Engineer: The target is a TrmB family transcriptional regulator from Nocardia, possibly just one domain of it, and the binder is a nanobody.

Target sequence: MAFAEPEAKVLGALSTLDPSQALTARQLCRAIRLPENSIHRVLLRFSRTGLAMSTLQGPARWRCTDCGRLAITRPVYSDYVRTRP

Starting nanobody: DVQLVESGGGLVQPGGSLRLSCAASGRSVSSHDMGWFRQAPGKAREFVVAINSDGIPVDAVSLEGRFTISRDNAKNTVYLQINSLRPEDTAVYYCASSEVSIRIPRMRPSDVDYWGQGTLVTVSS

Backbone model:
Amino acid sequence: MAFAEPEAKVLGALSTLDPSQALTARQLCRAIRLPENSIHRVLLRFSRTGLAMSTLQGPARWRCTDCGRLAITRPVYSDYVRTRP
Amino acid sequence: DVQLVESGGGLVQPGGSLRLSCAASGRSVSSHDMGWFRQAPGKAREFVVAINSDGIPVDAVSLEGRFTISRDNAKNTVYLQINSLRPEDTAVYYCASSEVSIRIPRMRPSDVDYWGQGTLVTVSS
């Protein structure tokens, strides 16, 4: 499975969180500097394919599933899962 | 010699709000991950919120968005706003700092290199 650049950026960012943590689309927008519309489209696709999930209460906050974490931790995506340059 | 000094704890009513402060010295709050943890009696210290140098916050999902971190760089201080207080929020709250700031702050206990002494929040039942 190959991720487009926006997909790798979003899933990579989510995968760096602890499982108990989550981010809103707005926080993701600030962190990875993609248009909020693009982030929403990617997140909905990941929800349908089981790579990410959101909270049901309050503003939707997103996190990576176990399947998503495995998919993005492959060596080809290492630049997207770095916490530092 | 980094010091983190928490203040603002005390006895509060359920449903109320409280703001904790963490005054930092020896380290700029604007260039490091800063965060809050808490420890209830007999439980492990748990993550509450963190903020990185870019001002991007992350919180624990289980806390349902009731906890908000903010900072004042001019005062070198971070804050924890606690809303809709519940008896289970009773704990000692600790300010925490990490040596680095990362793009998405997550702040595990192993990432923390300086802890404050803690401030007790008691929510009466």

What is the site like?

Analyst: It spans helical residues around A13 and Q27 to I32, a strand from Q21 to L23, and nearby loops, mixing hydrophobic and charged side chains. Numbering runs sequentially along each chain, not by an antibody scheme. All structures and binding effects here are model predictions, with no assay behind them. The starting nanobody has no reliable placement on the target.

Engineer: Then binder S101, in CDR3, has no known partner. What does S101->G do?

Analyst: The predicted effect is negative, and the binder stays unplaced. Glycine may loosen the loop, but no contacts are available to explain it.

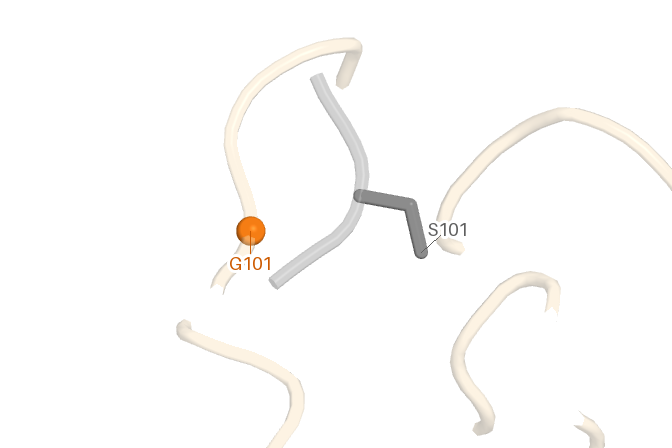
S101->G, with the old side chain gray and the new one orange; target residues, blue in close-ups, are too distant to appear here. Throughout, dashed lines are the polar contacts of just the one model drawn; some don't hold up in repeat predictions, and the text doesn't count them.

Engineer: What about R103->Q with R106->K, two CDR3 arginines that have no defined contacts?

Analyst: Together they have a negative predicted effect, and no trustworthy pose emerges. Both edits remove a guanidinium group, a versatile hydrogen-bond donor, but their shares cannot be separated.

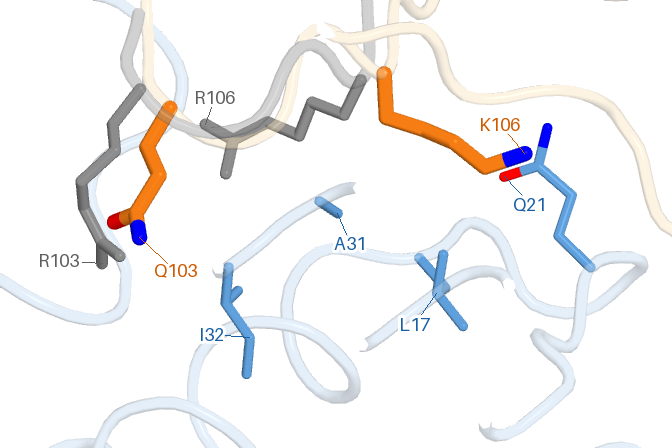
R103->Q and R106->K near target L17, Q21, A31 and I32, with the old binder laid onto the new pose.

Engineer: Does S101->T, keeping the hydroxyl at that unpartnered position, change anything?

Analyst: It comes out negative in the prediction. Threonine adds a branch next to the backbone, but with the binder still unplaced, the cause is unclear.

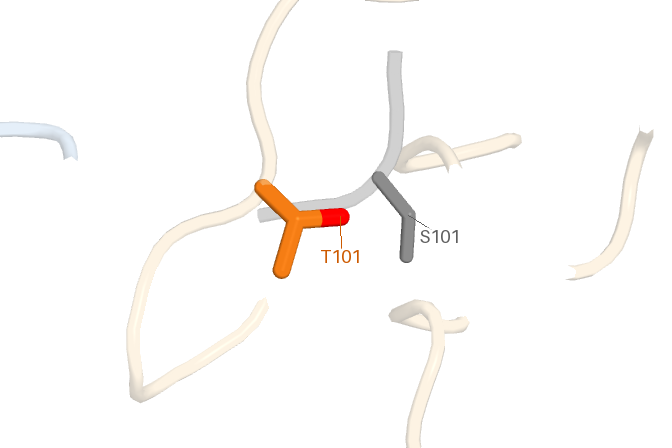
S101->T, with no target residue near enough to draw.

Engineer: In CDR2, binder D54 has no established contact either. How does D54->Y fare?

Analyst: The predicted effect is neutral, so the start remains the running best. The tyrosine just grazes target R30, apparently too lightly to matter.

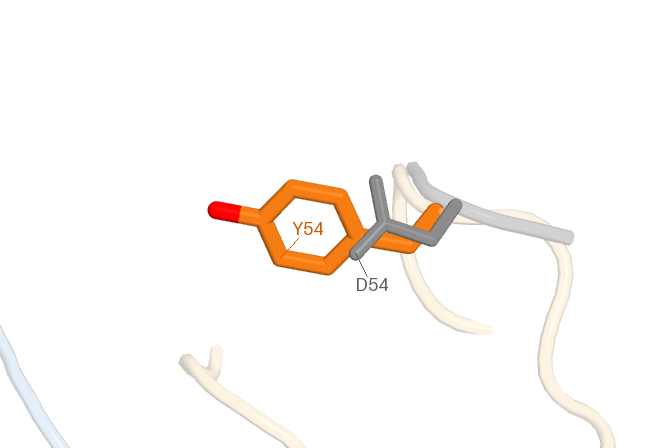
D54->Y, with no target residue in drawing range.

Engineer: And I104->M, at a CDR3 isoleucine with no assigned partner?

Analyst: That has a negative predicted effect, again without a dependable pose. Methionine is hydrophobic too but more flexible, which could be a cost, though no contacts show it.

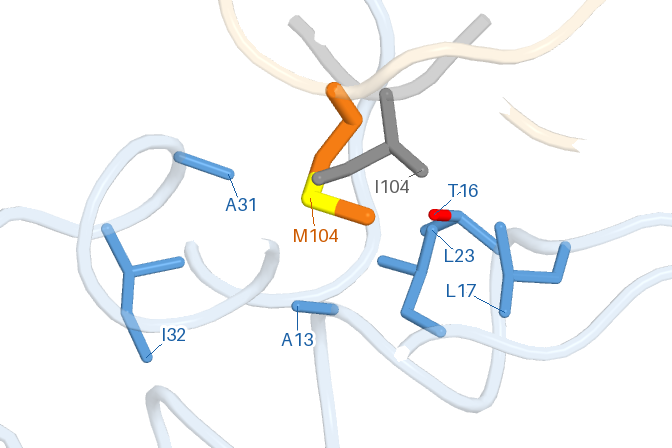
I104->M with target A13, T16, L17, L23, A31 and I32.

Engineer: Suppose S101, still without a partner, takes a charge through S101->E.

Analyst: The prediction is negative and the placement stays uncertain. Smaller, branched and acidic replacements all trail serine, perhaps because it suits the loop's own shape.

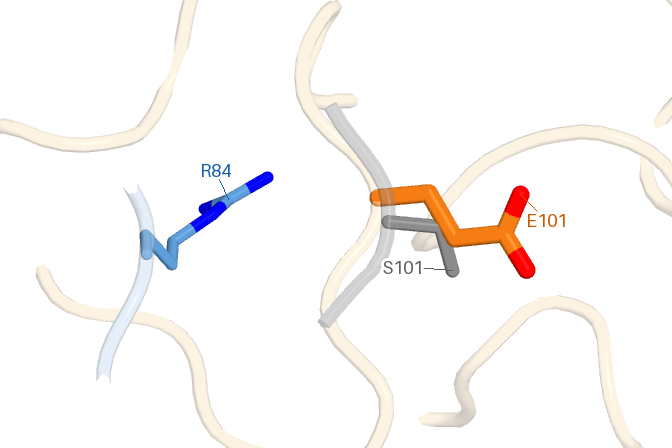
S101->E with target R84.

Engineer: Binder G55 in CDR2 has no defined contact. What comes of G55->D?

Analyst: The predicted effect is strongly positive, and this becomes the running best. The binder now settles into a definite pose, with a backbone hydrogen bond between D55 and target R30. An acid near an arginine suggests charge pairing, but no salt bridge appears. Replacing a flexible glycine may instead steady CDR2 in a shape that fits.

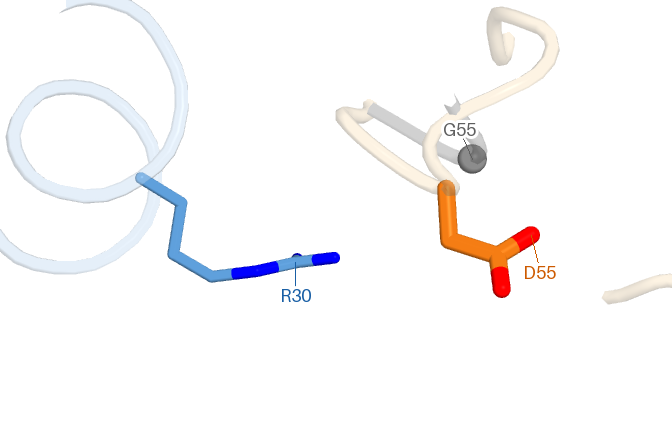
G55->D with target R30.

Engineer: With D55 carried forward, what about E99->D? That CDR3 glutamate has no persistent target contact.

Analyst: It has a large negative predicted effect. D99 makes no lasting contact either. Elsewhere, binder V58 gains contact with target L23, while binder E64 loses target Q57. The shorter side chain may alter how CDR3 is supported and shift the pose, but these contacts hardly explain the size of the loss.

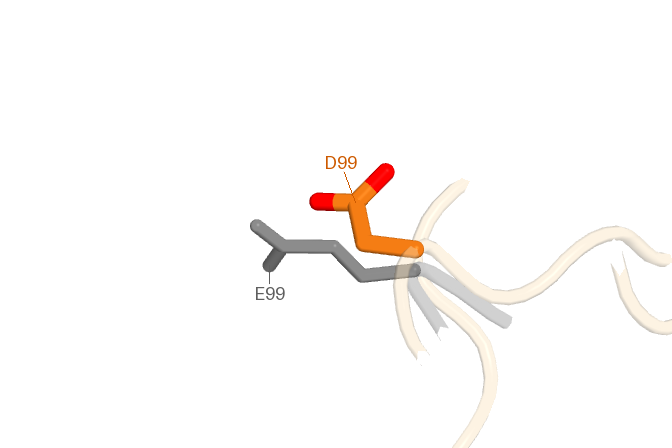
E99->D, with no target residue close enough to show.

Engineer: Its neighbor V100 also lacks a steady contact. How does V100->I do?

Analyst: The effect is predicted to be negative. I100 reaches target R84, but binder E64 leaves target Q57, binder R106 leaves target D18, and binder R103 loses its hydrogen bond to the backbone of target Y80. The added bulk probably nudges the binder away from more useful interactions.

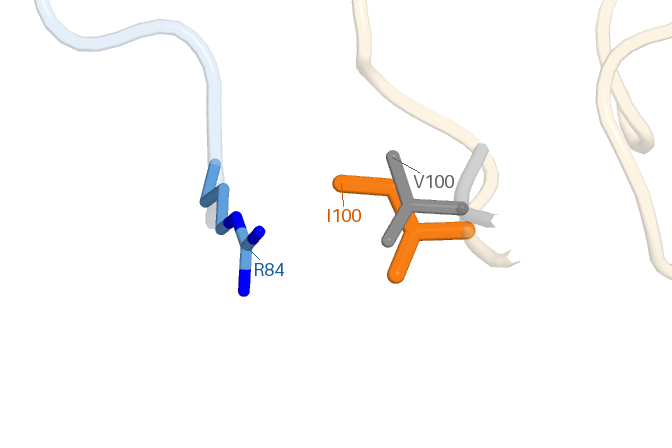
V100->I with target R84.

Engineer: In the running best, binder I104 rests against target L17 and L23, and binder R108 against target D18. What do I104->V and R108->Y do together?

Analyst: Their predicted effect is strongly negative, and the pose becomes unreliable. Valine offers the leucines less hydrophobic surface, and tyrosine removes a positive charge beside an aspartate. Either could be responsible.

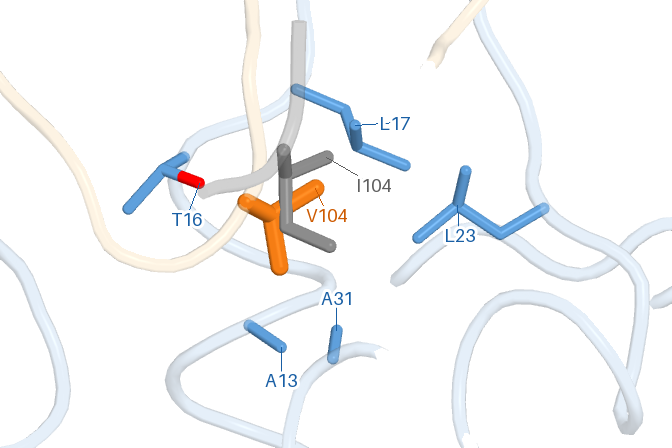
I104->V with target A13, T16, L17, L23 and A31.

Engineer: Take P57->A with R106->Y. Binder P57 in CDR2 touches target Q27, while R106 lies against target D18 and hydrogen-bonds to the backbone of target T16.

Analyst: The prediction turns sharply negative, with no credible placement left. Alanine gives up proline's rigidity, and tyrosine cannot reproduce arginine's charge and hydrogen bonding. This design doesn't tell those costs apart.

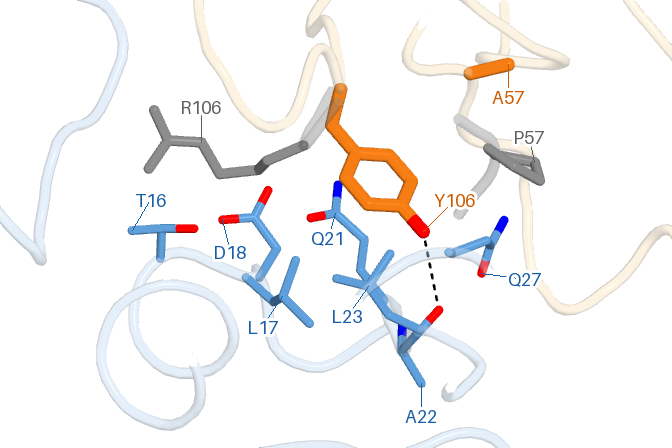
P57->A and R106->Y with target T16, L17, D18, Q21, A22, L23 and Q27.

Engineer: Binder D59 in CDR2 shares a backbone hydrogen bond with target A22, and packs against target R61 in a salt bridge. What happens with D59->N?

Analyst: A large negative effect is predicted, and the defined pose is lost. Asparagine is nearly the same size and can offer the same backbone bond, but it is uncharged. That points to the salt bridge with R61 as an anchor.

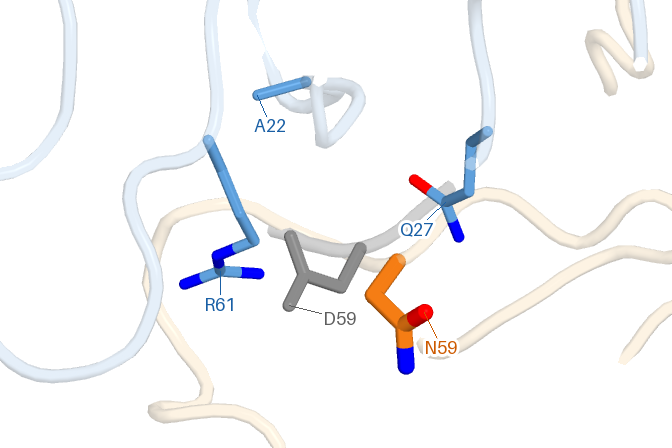
D59->N with target A22, Q27 and R61.

Engineer: How about I56->A with I102->W? Binder I56 sits against target R30 and A31, and binder I102 against target T83.

Analyst: This pair is strongly negative in the prediction, leaving the binder without a firm placement. Alanine may leave a gap against the helix, or tryptophan may crowd T83, or both.

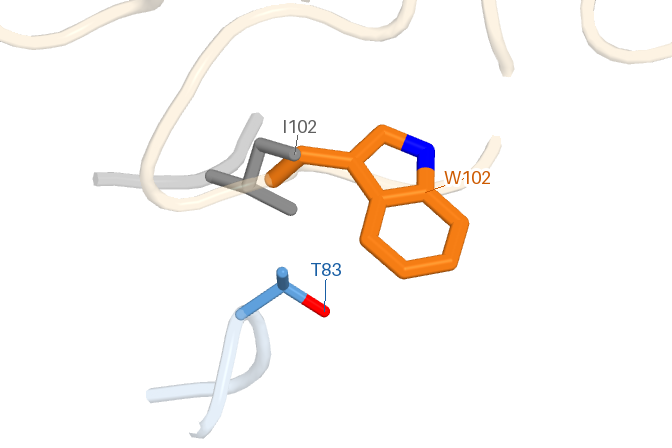
I102->W with target T83, the variant laid onto the earlier design's pose.

Engineer: What does R106->V do alone, given that arginine's bond to the target's T16 backbone and its contact with D18?

Analyst: The predicted effect is large and negative, and the pose no longer holds. Valine is short and its side chain cannot hydrogen-bond, so it likely fails to serve this polar patch. Changing R106 is enough by itself to unsettle the complex.

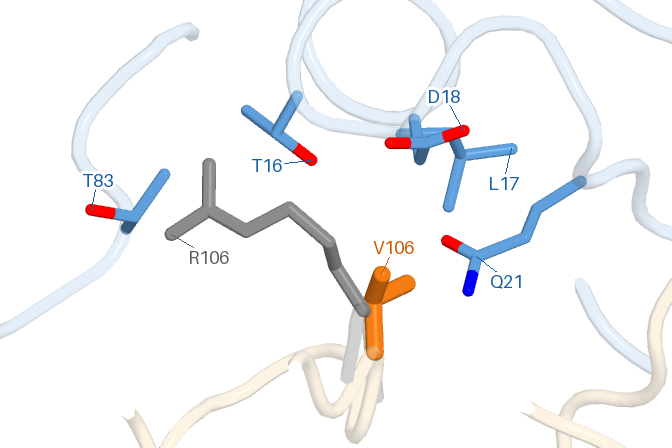
R106->V with target T16, L17, D18, Q21 and T83.

Engineer: Consider R103->N with R108->Y. Binder R103 hydrogen-bonds to the backbone of target Y80, and R108 touches target D18.

Analyst: The combination has a strongly negative predicted effect and no dependable pose. Asparagine may be too short to reach Y80, and the charge beside D18 goes as well. R108->Y appears in two poor designs, but never alone, so its own cost is unknown.

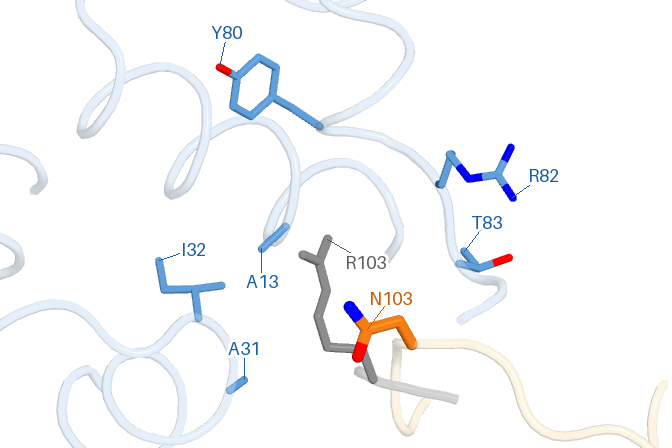
R103->N with target A13, A31, I32, Y80, R82 and T83, the variant laid onto the earlier design's pose.

Engineer: What about V29->I with I104->L? Binder V29 in CDR1 has no stable target contact, and I104 lies against target L17 and L23.

Analyst: Here the predicted effect is strongly positive, giving a new running best. L104 keeps both leucines and adds target A13. Binder R103 also gains A13, and binder V58 gains L23. Leucine branches farther from the backbone than isoleucine and may fit this hydrophobic patch more snugly. I29 still has no steady contact, but it could help indirectly, so the credit belongs to the pair.

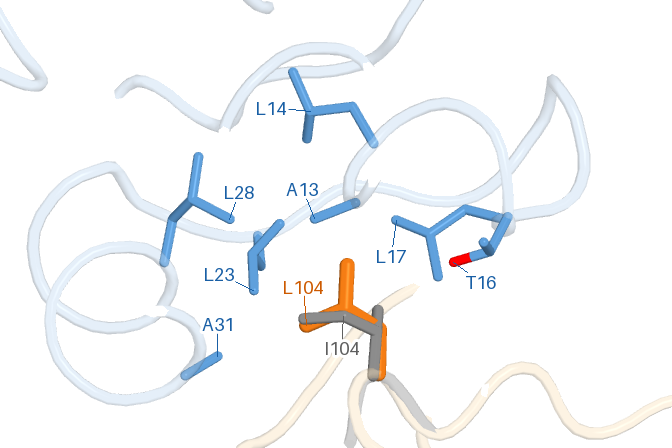
I104->L with target A13, L14, T16, L17, L23, L28 and A31.

Engineer: I29 and L104 now join D55. What follows from D55->E with L104->Y, where D55 has the backbone bond to target R30 and L104 covers target A13, L17 and L23?

Analyst: The predicted effect is heavily negative, and the placement becomes doubtful. A large ring with a polar tip may not fit where leucine does, though the longer acid at 55 could also contribute.

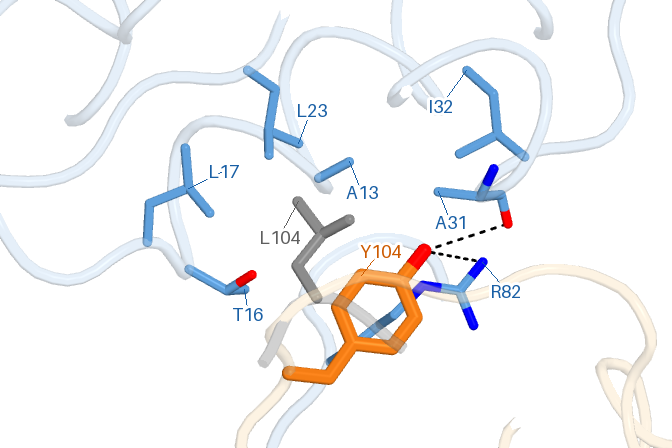
L104->Y with target A13, T16, L17, L23, A31, I32 and R82.

Engineer: And D55->S alone, at that same backbone bond to target R30?

Analyst: The predicted effect is essentially nil, so the running best keeps D55. Serine preserves the bond, suggesting that the charge is dispensable and that the earlier gain over glycine has more to do with backbone shape.

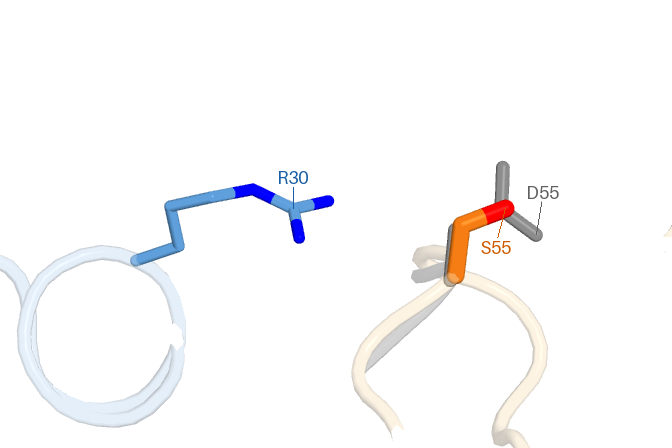
D55->S with target R30.

Engineer: Binder R106 now touches target L17 as well as D18, and still bonds to the T16 backbone. How does R106->L fare?

Analyst: It brings a large negative predicted effect, with no reliable pose. Leucine might seem a match for L17, but like valine it offers neither charge nor a side-chain hydrogen bond. Arginine's polar tip appears to be what counts.

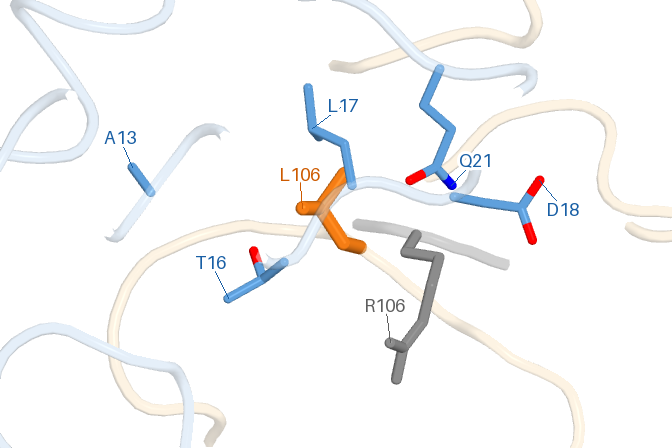
R106->L with target A13, T16, L17, D18 and Q21.

Engineer: Which design is best overall?

Analyst: The one carrying V29->I, G55->D and I104->L. Its predicted effect relative to the start is strongly positive, and its interface is modelled with confidence.

Final sequence: DVQLVESGGGLVQPGGSLRLSCAASGRSISSHDMGWFRQAPGKAREFVVAINSDDIPVDAVSLEGRFTISRDNAKNTVYLQINSLRPEDTAVYYCASSEVSIRLPRMRPSDVDYWGQGTLVTVSS

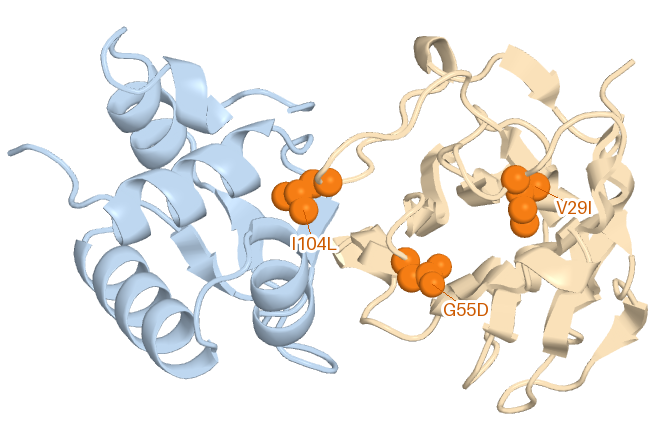
The whole final complex, with the target pale blue, the binder pale orange and the side chains that differ from the start as orange spheres.

Engineer: So what does this target want from a binder?

Analyst: The predictions favor a hydrophobic center with polar anchors around it. Binder L104 and V58 meet target L17 and L23, with medium aliphatic side chains. In CDR2, positions 54 and 55 make backbone bonds with target R30, and 55 accepts aspartate or serine, while glycine does much worse. Binder I56 and P57 rest on that helix, and D59 needs its negative charge for target R61. Framework F47, V61 and E64 extend the interface to target S20, Q21, T55 and Q57.

In CDR3, binder I102 touches target T83, and long, positive side chains are favored: R106 reaches the target's T16 backbone, R103 the Y80 and R82 backbones, and R108 forms a salt bridge with D18. Of those arginines, only R106 is tested alone.

The predictions argue against neutralizing D59, putting hydrophobic residues at 106, shortening E99, enlarging V100 or replacing S101. Large aromatics at 102, 104 or 108 also warrant caution, although each appears only alongside another edit.